# Mutations in a minibinder modelled against RimI

The target was ribosomal protein S18 acetylase RimI from Bacteroidota.

Target sequence: MNFRKATINDVSIIVEMIADDELGKKRENFQVPLPNEYLNAFDKIHSDQNQELIVVENENAEIIGTLQLSFIQYLTYRGGIRAQIEAVRIRKDKRGLGIGKTMFEWAINRAKERNAHLLQLTTDKKRPKAIKFYEDLGFKATHEGMKMHFK

Starting binder sequence: SDVKVKAVVNGYIKHLERKHGGEEKLAEFIRTASRKELLELFEKFAKQMAKSYGKKDAEKGLKYLAAELEKYAKDAGLLTEIVKEIIKKLRQ

Computed backbone of the complex, before any changes:
Amino acid sequence: MNFRKATINDVSIIVEMIADDELGKKRENFQVPLPNEYLNAFDKIHSDQNQELIVVENENAEIIGTLQLSFIQYLTYRGGIRAQIEAVRIRKDKRGLGIGKTMFEWAINRAKERNAHLLQLTTDKKRPKAIKFYEDLGFKATHEGMKMHFK
Amino acid sequence: SDVKVKAVVNGYIKHLERKHGGEEKLAEFIRTASRKELLELFEKFAKQMAKSYGKKDAEKGLKYLAAELEKYAKDAGLLTEIVKEIIKKLRQ
Repeated sequence: MNFRKATINDVSIIVEMIADDELGKKRENFQVPLPNEYLNAFDKIHSDQNQELIVVENENAEIIGTLQLSFIQYLTYRGGIRAQIEAVRIRKDKRGLGIGKTMFEWAINRAKERNAHLLQLTTDKKRPKAIKFYEDLGFKATHEGMKMHFK
Repeated sequence: SDVKVKAVVNGYIKHLERKHGGEEKLAEFIRTASRKELLELFEKFAKQMAKSYGKKDAEKGLKYLAAELEKYAKDAGLLTEIVKEIIKKLRQ
């Protein structure tokens, strides 16, 4: 598997993957041709040194997964950098093959390379099997996530 | 921009390939489709492009899409003529 930064030509398949479940279908507006709002967001991500939108390719250069890393500078922890992983998706026909573990292991190593002092994520409380998956990778569920939606 | 339009059109072509079952199946569809079917395909694309990107980028997208698919068309210039018709309507 090959991990690389997304290019503008990858954006349509990335959005297709993040929209490919019941929650994603309601949250996202995946259309073909791709709506401009996604390309505008990509421009901002691509120009931001602290945003890494990643695609995962198989041996045939087919895109089989995606993830996004954010690197956030804080004063706390003596000027620590926190890495945050979001929007981890595996192409529907490639799920259940251990690819998810490899993607998170890559992200953990990338966070260390960028000198982050921790890597954080959130997960749906309704998916208890996911909690064990993350704990087996070395994550600890030490805090509550709080969200306020303005839309 | 031309870069965004080309990326969107390339993504649309890949979508068509998946919908039809691969590049060869898309090529067969373009080769055998009626003029009406091809017109409907390009009009649907143009409408969505214009909605998201405006008329000028929709015209650029139509031209790029036709250029990429022309190699599959049963008659030379068929897609180009369809695009000219749609562009005329967009400019009204």

Nothing was measured in the lab: every structure and every effect described here is a computed prediction.

## K4->T and R18->L

The starting binder was the first template, the best design so far against which a mutant was compared. Its K4 lay against target L39, hydrogen-bonded to N40 and formed a salt bridge with D43, while its R18 paired with target E16. With both replaced, the modelled interaction became much weaker. No reliable binding pose emerged, plausibly because both salt bridges were removed at once.

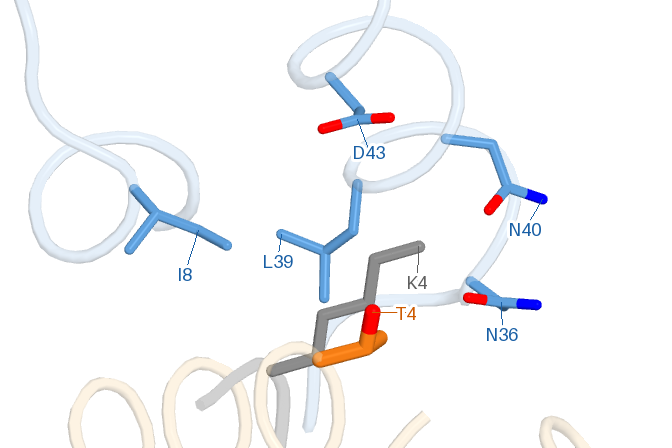
K4->T near target L39, N40 and D43, with the old side chain in gray, the new one in orange and target residues in blue. These views use one predicted model apiece and draw its polar contacts as dashes; the text counts only contacts that most of the models share.

## K88->A

Binder K88, in helix 5, had no consistent contact with the target. Shortening it to alanine left the predicted interaction essentially unchanged, and the template was kept. A88 also made no lasting contact, so this position probably contributed little to the interface.

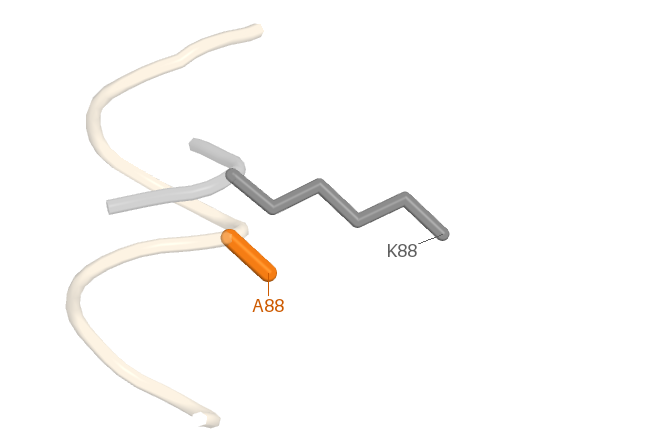
K88->A, with no target residue near enough to be drawn.

## A7->Q

In helix 1, binder A7 rested against target I8. Glutamine here was expected to hurt binding and was not kept. The mutant could not be placed with confidence; a long, polar side chain may have fitted poorly where a methyl group had met the hydrophobic isoleucine.

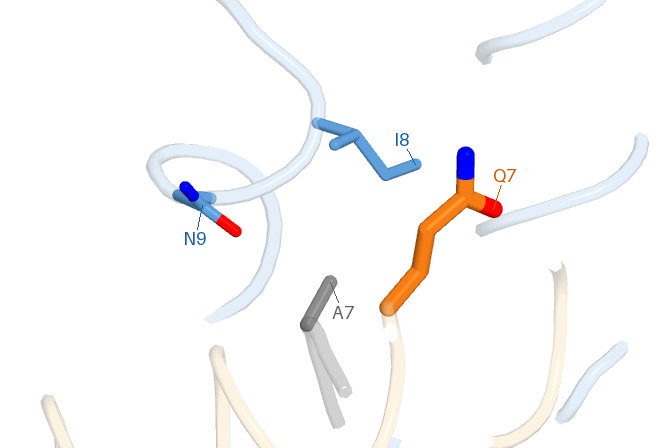
A7->Q beside target I8 and N9.

## S52->A

Binder S52, in helix 3, only grazed target P35 and N36. The modelled interaction weakened when it became alanine, and the serine stayed. The mutant's pose was uncertain, and such light contacts did not explain the loss, although they left room for a polar role for the hydroxyl.

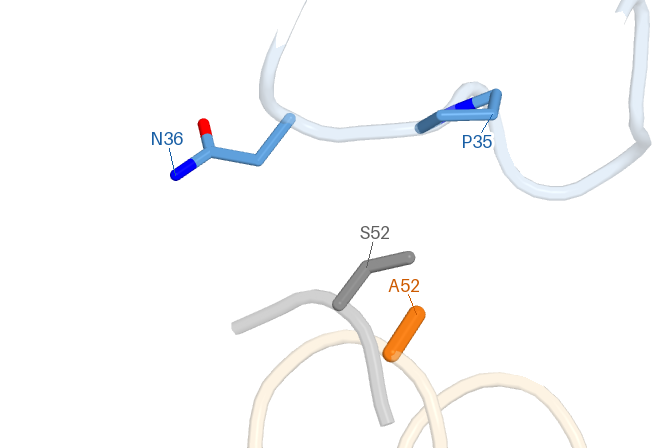
S52->A beside target P35 and N36.

## G11->K

Binder G11 made marginal contact with target S12. Lysine in its place was expected to hurt badly and was rejected. No dependable pose was found. Glycine has no side chain and may have let helix 1 approach the target more closely than lysine could.

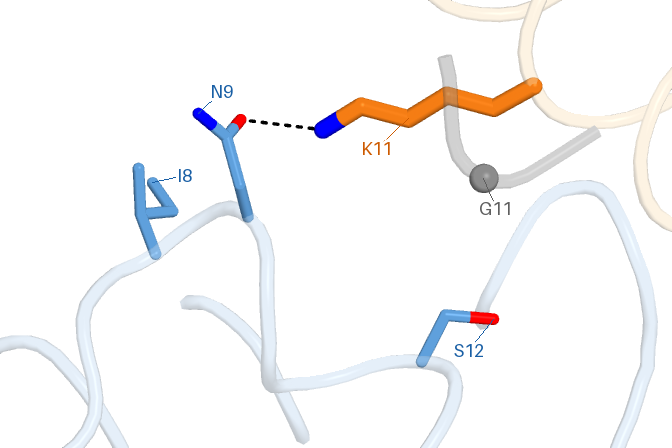
G11->K with target I8, N9 and S12.

## H15->L

The ring of binder H15 sat against V32 in a target loop. A much weaker modelled interaction followed the change to leucine, so the template stood. The complex had no well-defined arrangement. Although leucine is hydrophobic like valine, it lacks histidine's flat shape and polar atoms, either of which may have mattered.

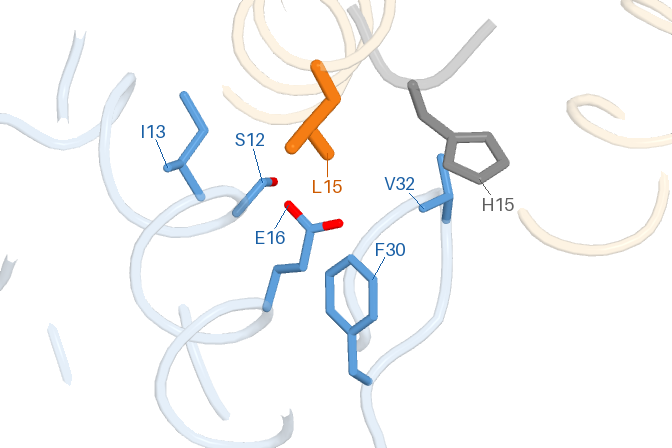
H15->L among target S12, I13, E16, F30 and V32.

## R18->Q and F45->R

Binder R18 formed the salt bridge to target E16, and binder F45 packed against target P33. Together, these mutations were expected to hurt severely and were discarded. The pose became unreliable. One mutation removed a charge pair and the other put a charge at a nonpolar contact, but their effects could not be separated.

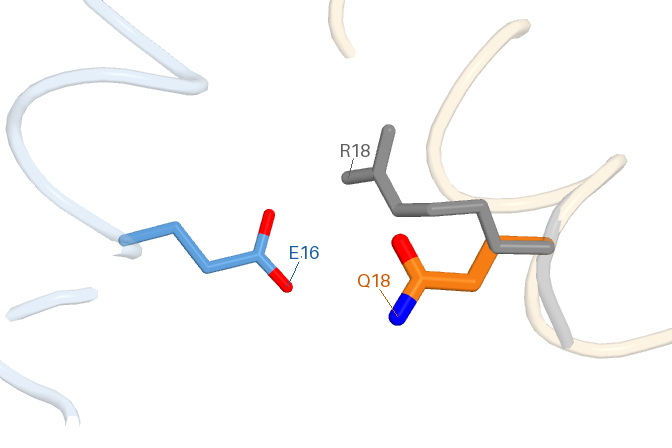
R18->Q near target E16, with the mutant superimposed on the template's pose.

## H15->M

Methionine was next tested in place of binder H15, the neighbor of target V32. The modelled interaction got weaker, though less sharply than with leucine, and histidine was retained. Again the binder had no convincing placement. A flexible chain may have adapted better than a branched one while still failing to replace a ring.

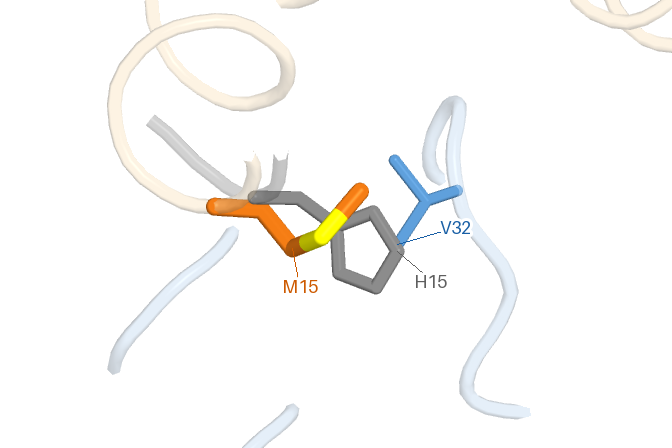
H15->M beside target V32.

## A7->S

This mutation added a hydroxyl to binder A7, which touched target I8. It was expected to hurt and was not adopted. No trustworthy pose remained. Since both serine and the larger glutamine fell short, polarity next to I8 was a likelier shared cause than bulk alone.

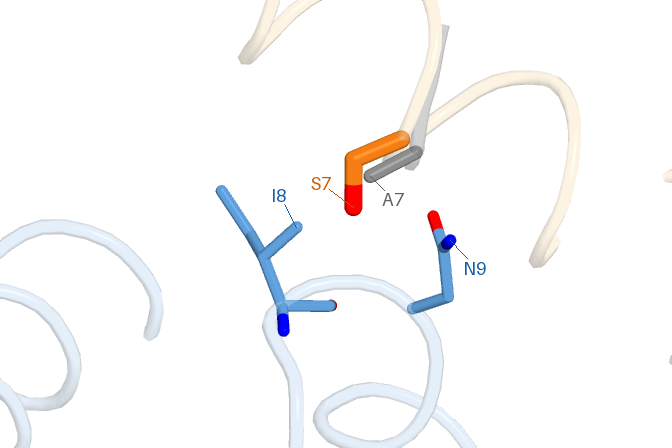
A7->S beside target I8 and N9.

## R18->L

Here binder R18, the partner of target E16, was replaced on its own. The modelled interaction weakened, and the template was unchanged. The pose was uncertain, consistent with leucine's inability to pair with glutamate. The decline was smaller than when K4->T accompanied it, suggesting that the change at K4 had carried its own cost.

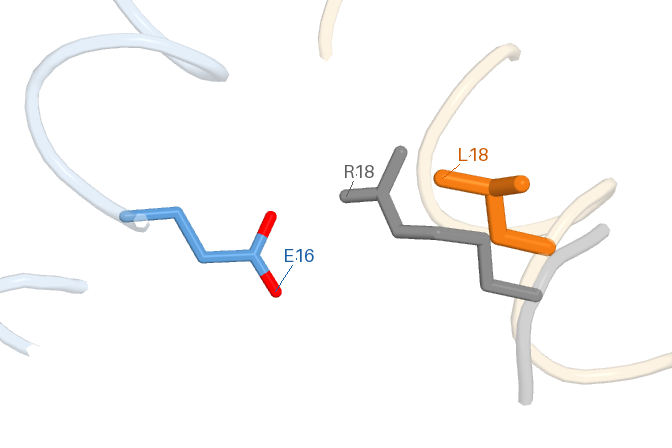
R18->L near target E16.

## R18->K and Y53->F

Binder R18 paired with target E16. Binder Y53 hydrogen-bonded to the backbone of target L34 and N36 and packed against both, as well as L39. These two conservative mutations together were expected to hurt, and neither was kept. The mutant lacked a settled pose. Lysine preserves charge but has less reach, and phenylalanine preserves the ring without its hydroxyl; either difference could have been responsible.

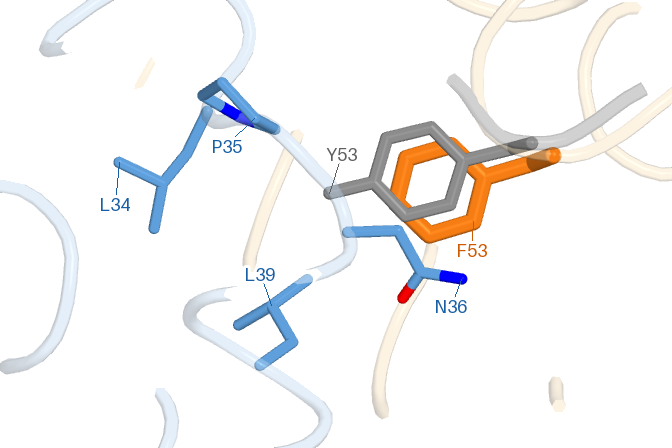
Y53->F with target L34, P35, N36 and L39.

## V8->F and H15->W

Binder V8 was in contact with target P33 and L39, and binder H15 with target V32. Placing large aromatic residues at both positions made the modelled interaction far weaker, and the pair was dropped. No credible pose was obtained. Crowding against the target loop was a plausible cause, though it could not be assigned to either residue.

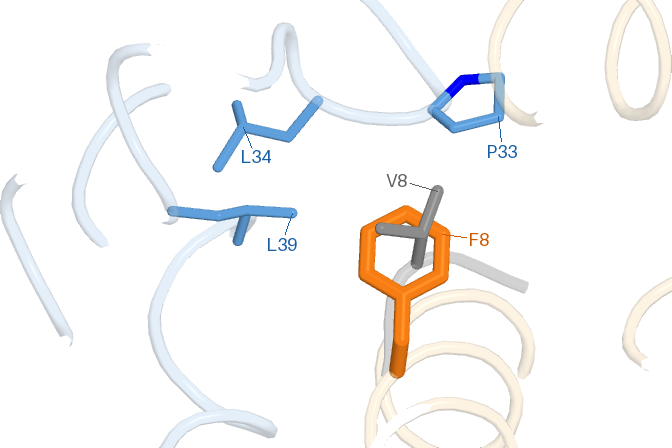
V8->F with target P33, L34 and L39.

## H15->Y

Binder H15, which packed only against target V32, was changed to tyrosine. The modelled interaction got stronger, and this mutant became the template. Y15 retained V32 and also reached target E16 and F30, although binder Y12 lost its contact with target P33.

Tyrosine keeps a flat ring with a polar edge while extending farther than histidine. That probably suited a patch with both hydrophobic and acidic residues, and it would explain why leucine and methionine had not served. Tryptophan may have been too broad, but it was never tested alone.

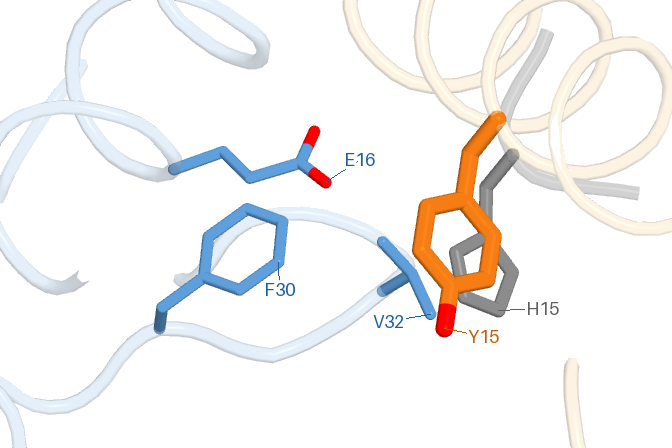
H15->Y with target E16, F30 and V32.

## K4->N

In the new template, binder K4 still engaged target L39, N40 and D43. Asparagine was expected to hurt, so lysine remained. N4 kept the L39 contact and formed a hydrogen bond to target N36, but lost both the bond to N40 and the salt bridge to D43. A short, neutral side chain apparently could not replace lysine's reach and charge, in line with the earlier mutant containing threonine.

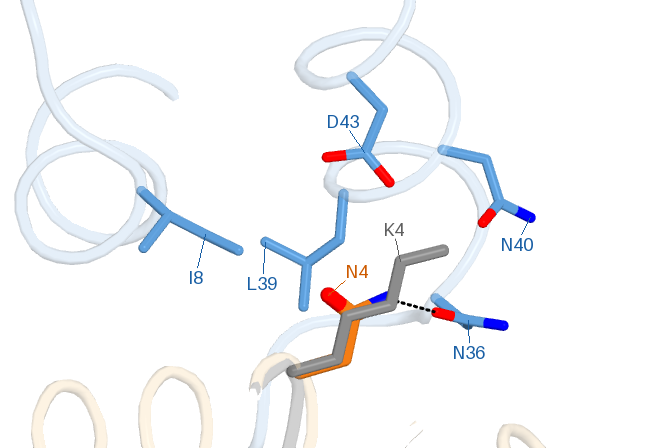
K4->N with target N36, L39, N40 and D43.

## R18->I and S52->Q

Binder R18 now lay against target I13 as well as pairing with E16, while binder S52 lightly touched target P35 and N36. The double mutant had a far weaker modelled interaction and was set aside. Its pose could not be established. Isoleucine removed the charge, as leucine had, and glutamine may also have been too long for position 52.

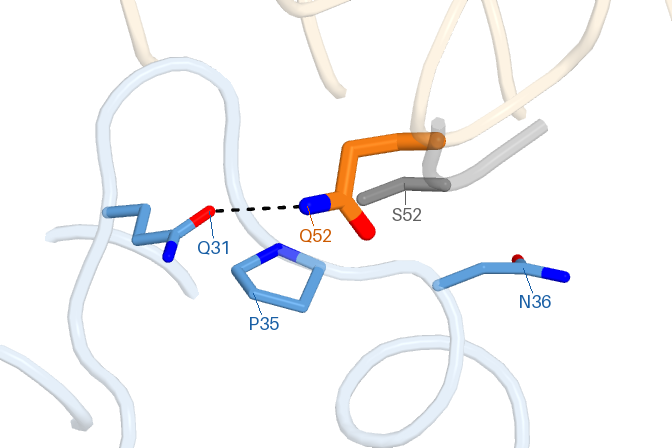
S52->Q with target Q31, P35 and N36.

## Y53->R

Binder Y53 combined hydrogen bonds to the backbone of target L34 and N36 with packing on those residues and L39. Arginine was expected to hurt greatly and was not carried forward. No reliable complex was predicted. Arginine can donate hydrogen bonds, but its flexible, charged side chain was probably a poor substitute for a rigid ring beside two leucines.

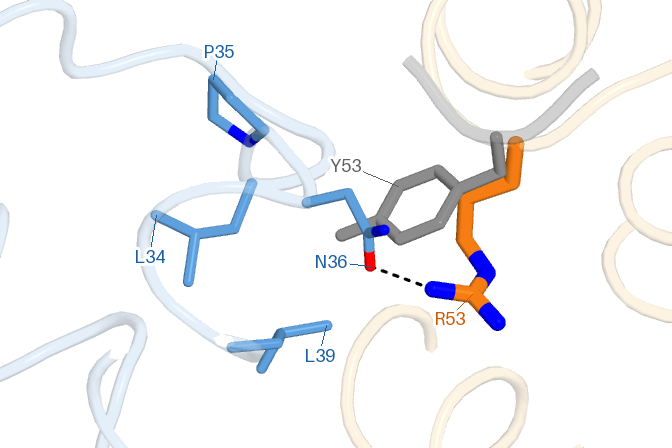
Y53->R with target L34, P35, N36 and L39.

## V8->A

Binder V8 packed between target P33 and L39. Trimming it to alanine strengthened the modelled interaction, and the mutant replaced the template, retaining Y15. A8 itself only brushed target P33, L34 and L39. Elsewhere, binder N10 gained a hydrogen bond to target N9 and binder S52 gained one to the backbone of target N36, while binder Y53 stopped packing against L34.

The benefit therefore seemed indirect: less bulk may have let the two helices settle into a position favoring these bonds. This reading also fitted the poor result of the mutant containing F8.

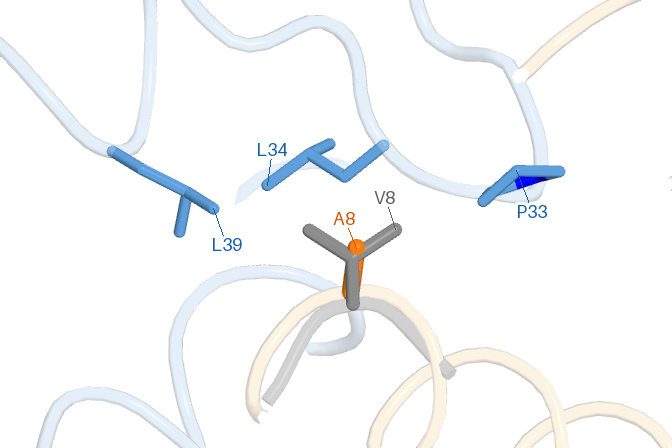
V8->A with target P33, L34 and L39.

## Y12->F and L16->F

Binder Y12 touched target V32, whereas binder L16 had no persistent target contact. Phenylalanine at both positions was expected to help, and both mutations were taken into the template. F12 packed against V32 and restored the contact with P33, while F16 made no steady contact. Removing the hydroxyl may have suited this nonpolar part of the loop, and F16 could have altered packing within the binder. Neither was tested alone, so the gain belonged to the pair.

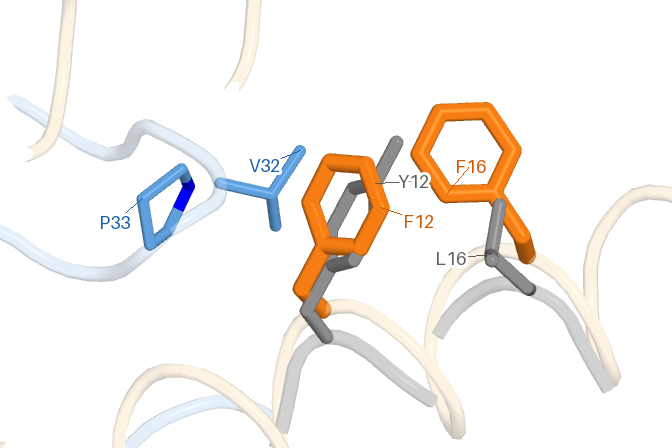
Y12->F and L16->F, shown with target V32 and P33.

## The final design

The best design carried V8->A, Y12->F, H15->Y and L16->F. Its modelled interaction was far stronger than that of the starting binder, and its interface was predicted with confidence.

Final binder sequence: SDVKVKAAVNGFIKYFERKHGGEEKLAEFIRTASRKELLELFEKFAKQMAKSYGKKDAEKGLKYLAAELEKYAKDAGLLTEIVKEIIKKLRQ

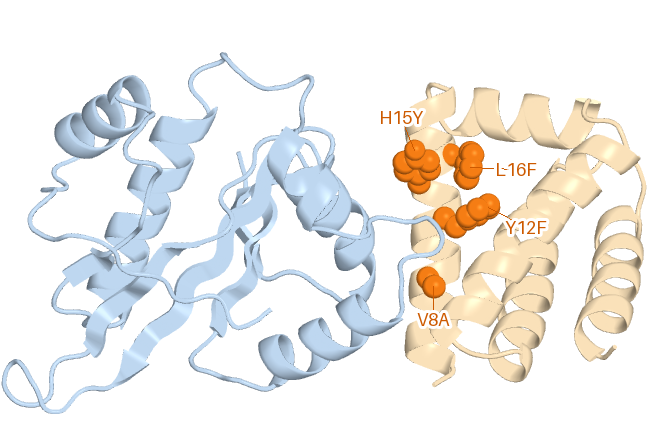
The final complex, with the target in pale blue, the binder in pale orange and side chains that differ from the start as orange spheres.

## What the predictions favored against RimI

Binder helices 1 and 3 carried the interface, converging on the target loop from F30 to P35. Binder F12, F45, Q48 and M49 surrounded target P33, with Q48 also touching Q31. The predictions favored largely nonpolar packing here and tyrosine at binder position 15, spanning target E16, F30 and V32.

On either side, they favored long, positively charged residues: binder K4 for target D43 and N40, and binder R18 for target E16 and I13. Hydrogen bonds ran from binder Y53 and S52 to the backbone of target L34 and N36, respectively, and from binder N10 to target N9. Where helix 1 approached the target closely, small residues were preferred: alanine at 7, which joined V3 against target I8, alanine at 8 and glycine at 11.

The predictions argued against removing either salt bridge, making position 7 polar, adding bulk at 8 or 11, or placing a non-aromatic chain at 15 or 53. They also disfavored losing the hydroxyl of S52, however slight its initial contacts had appeared.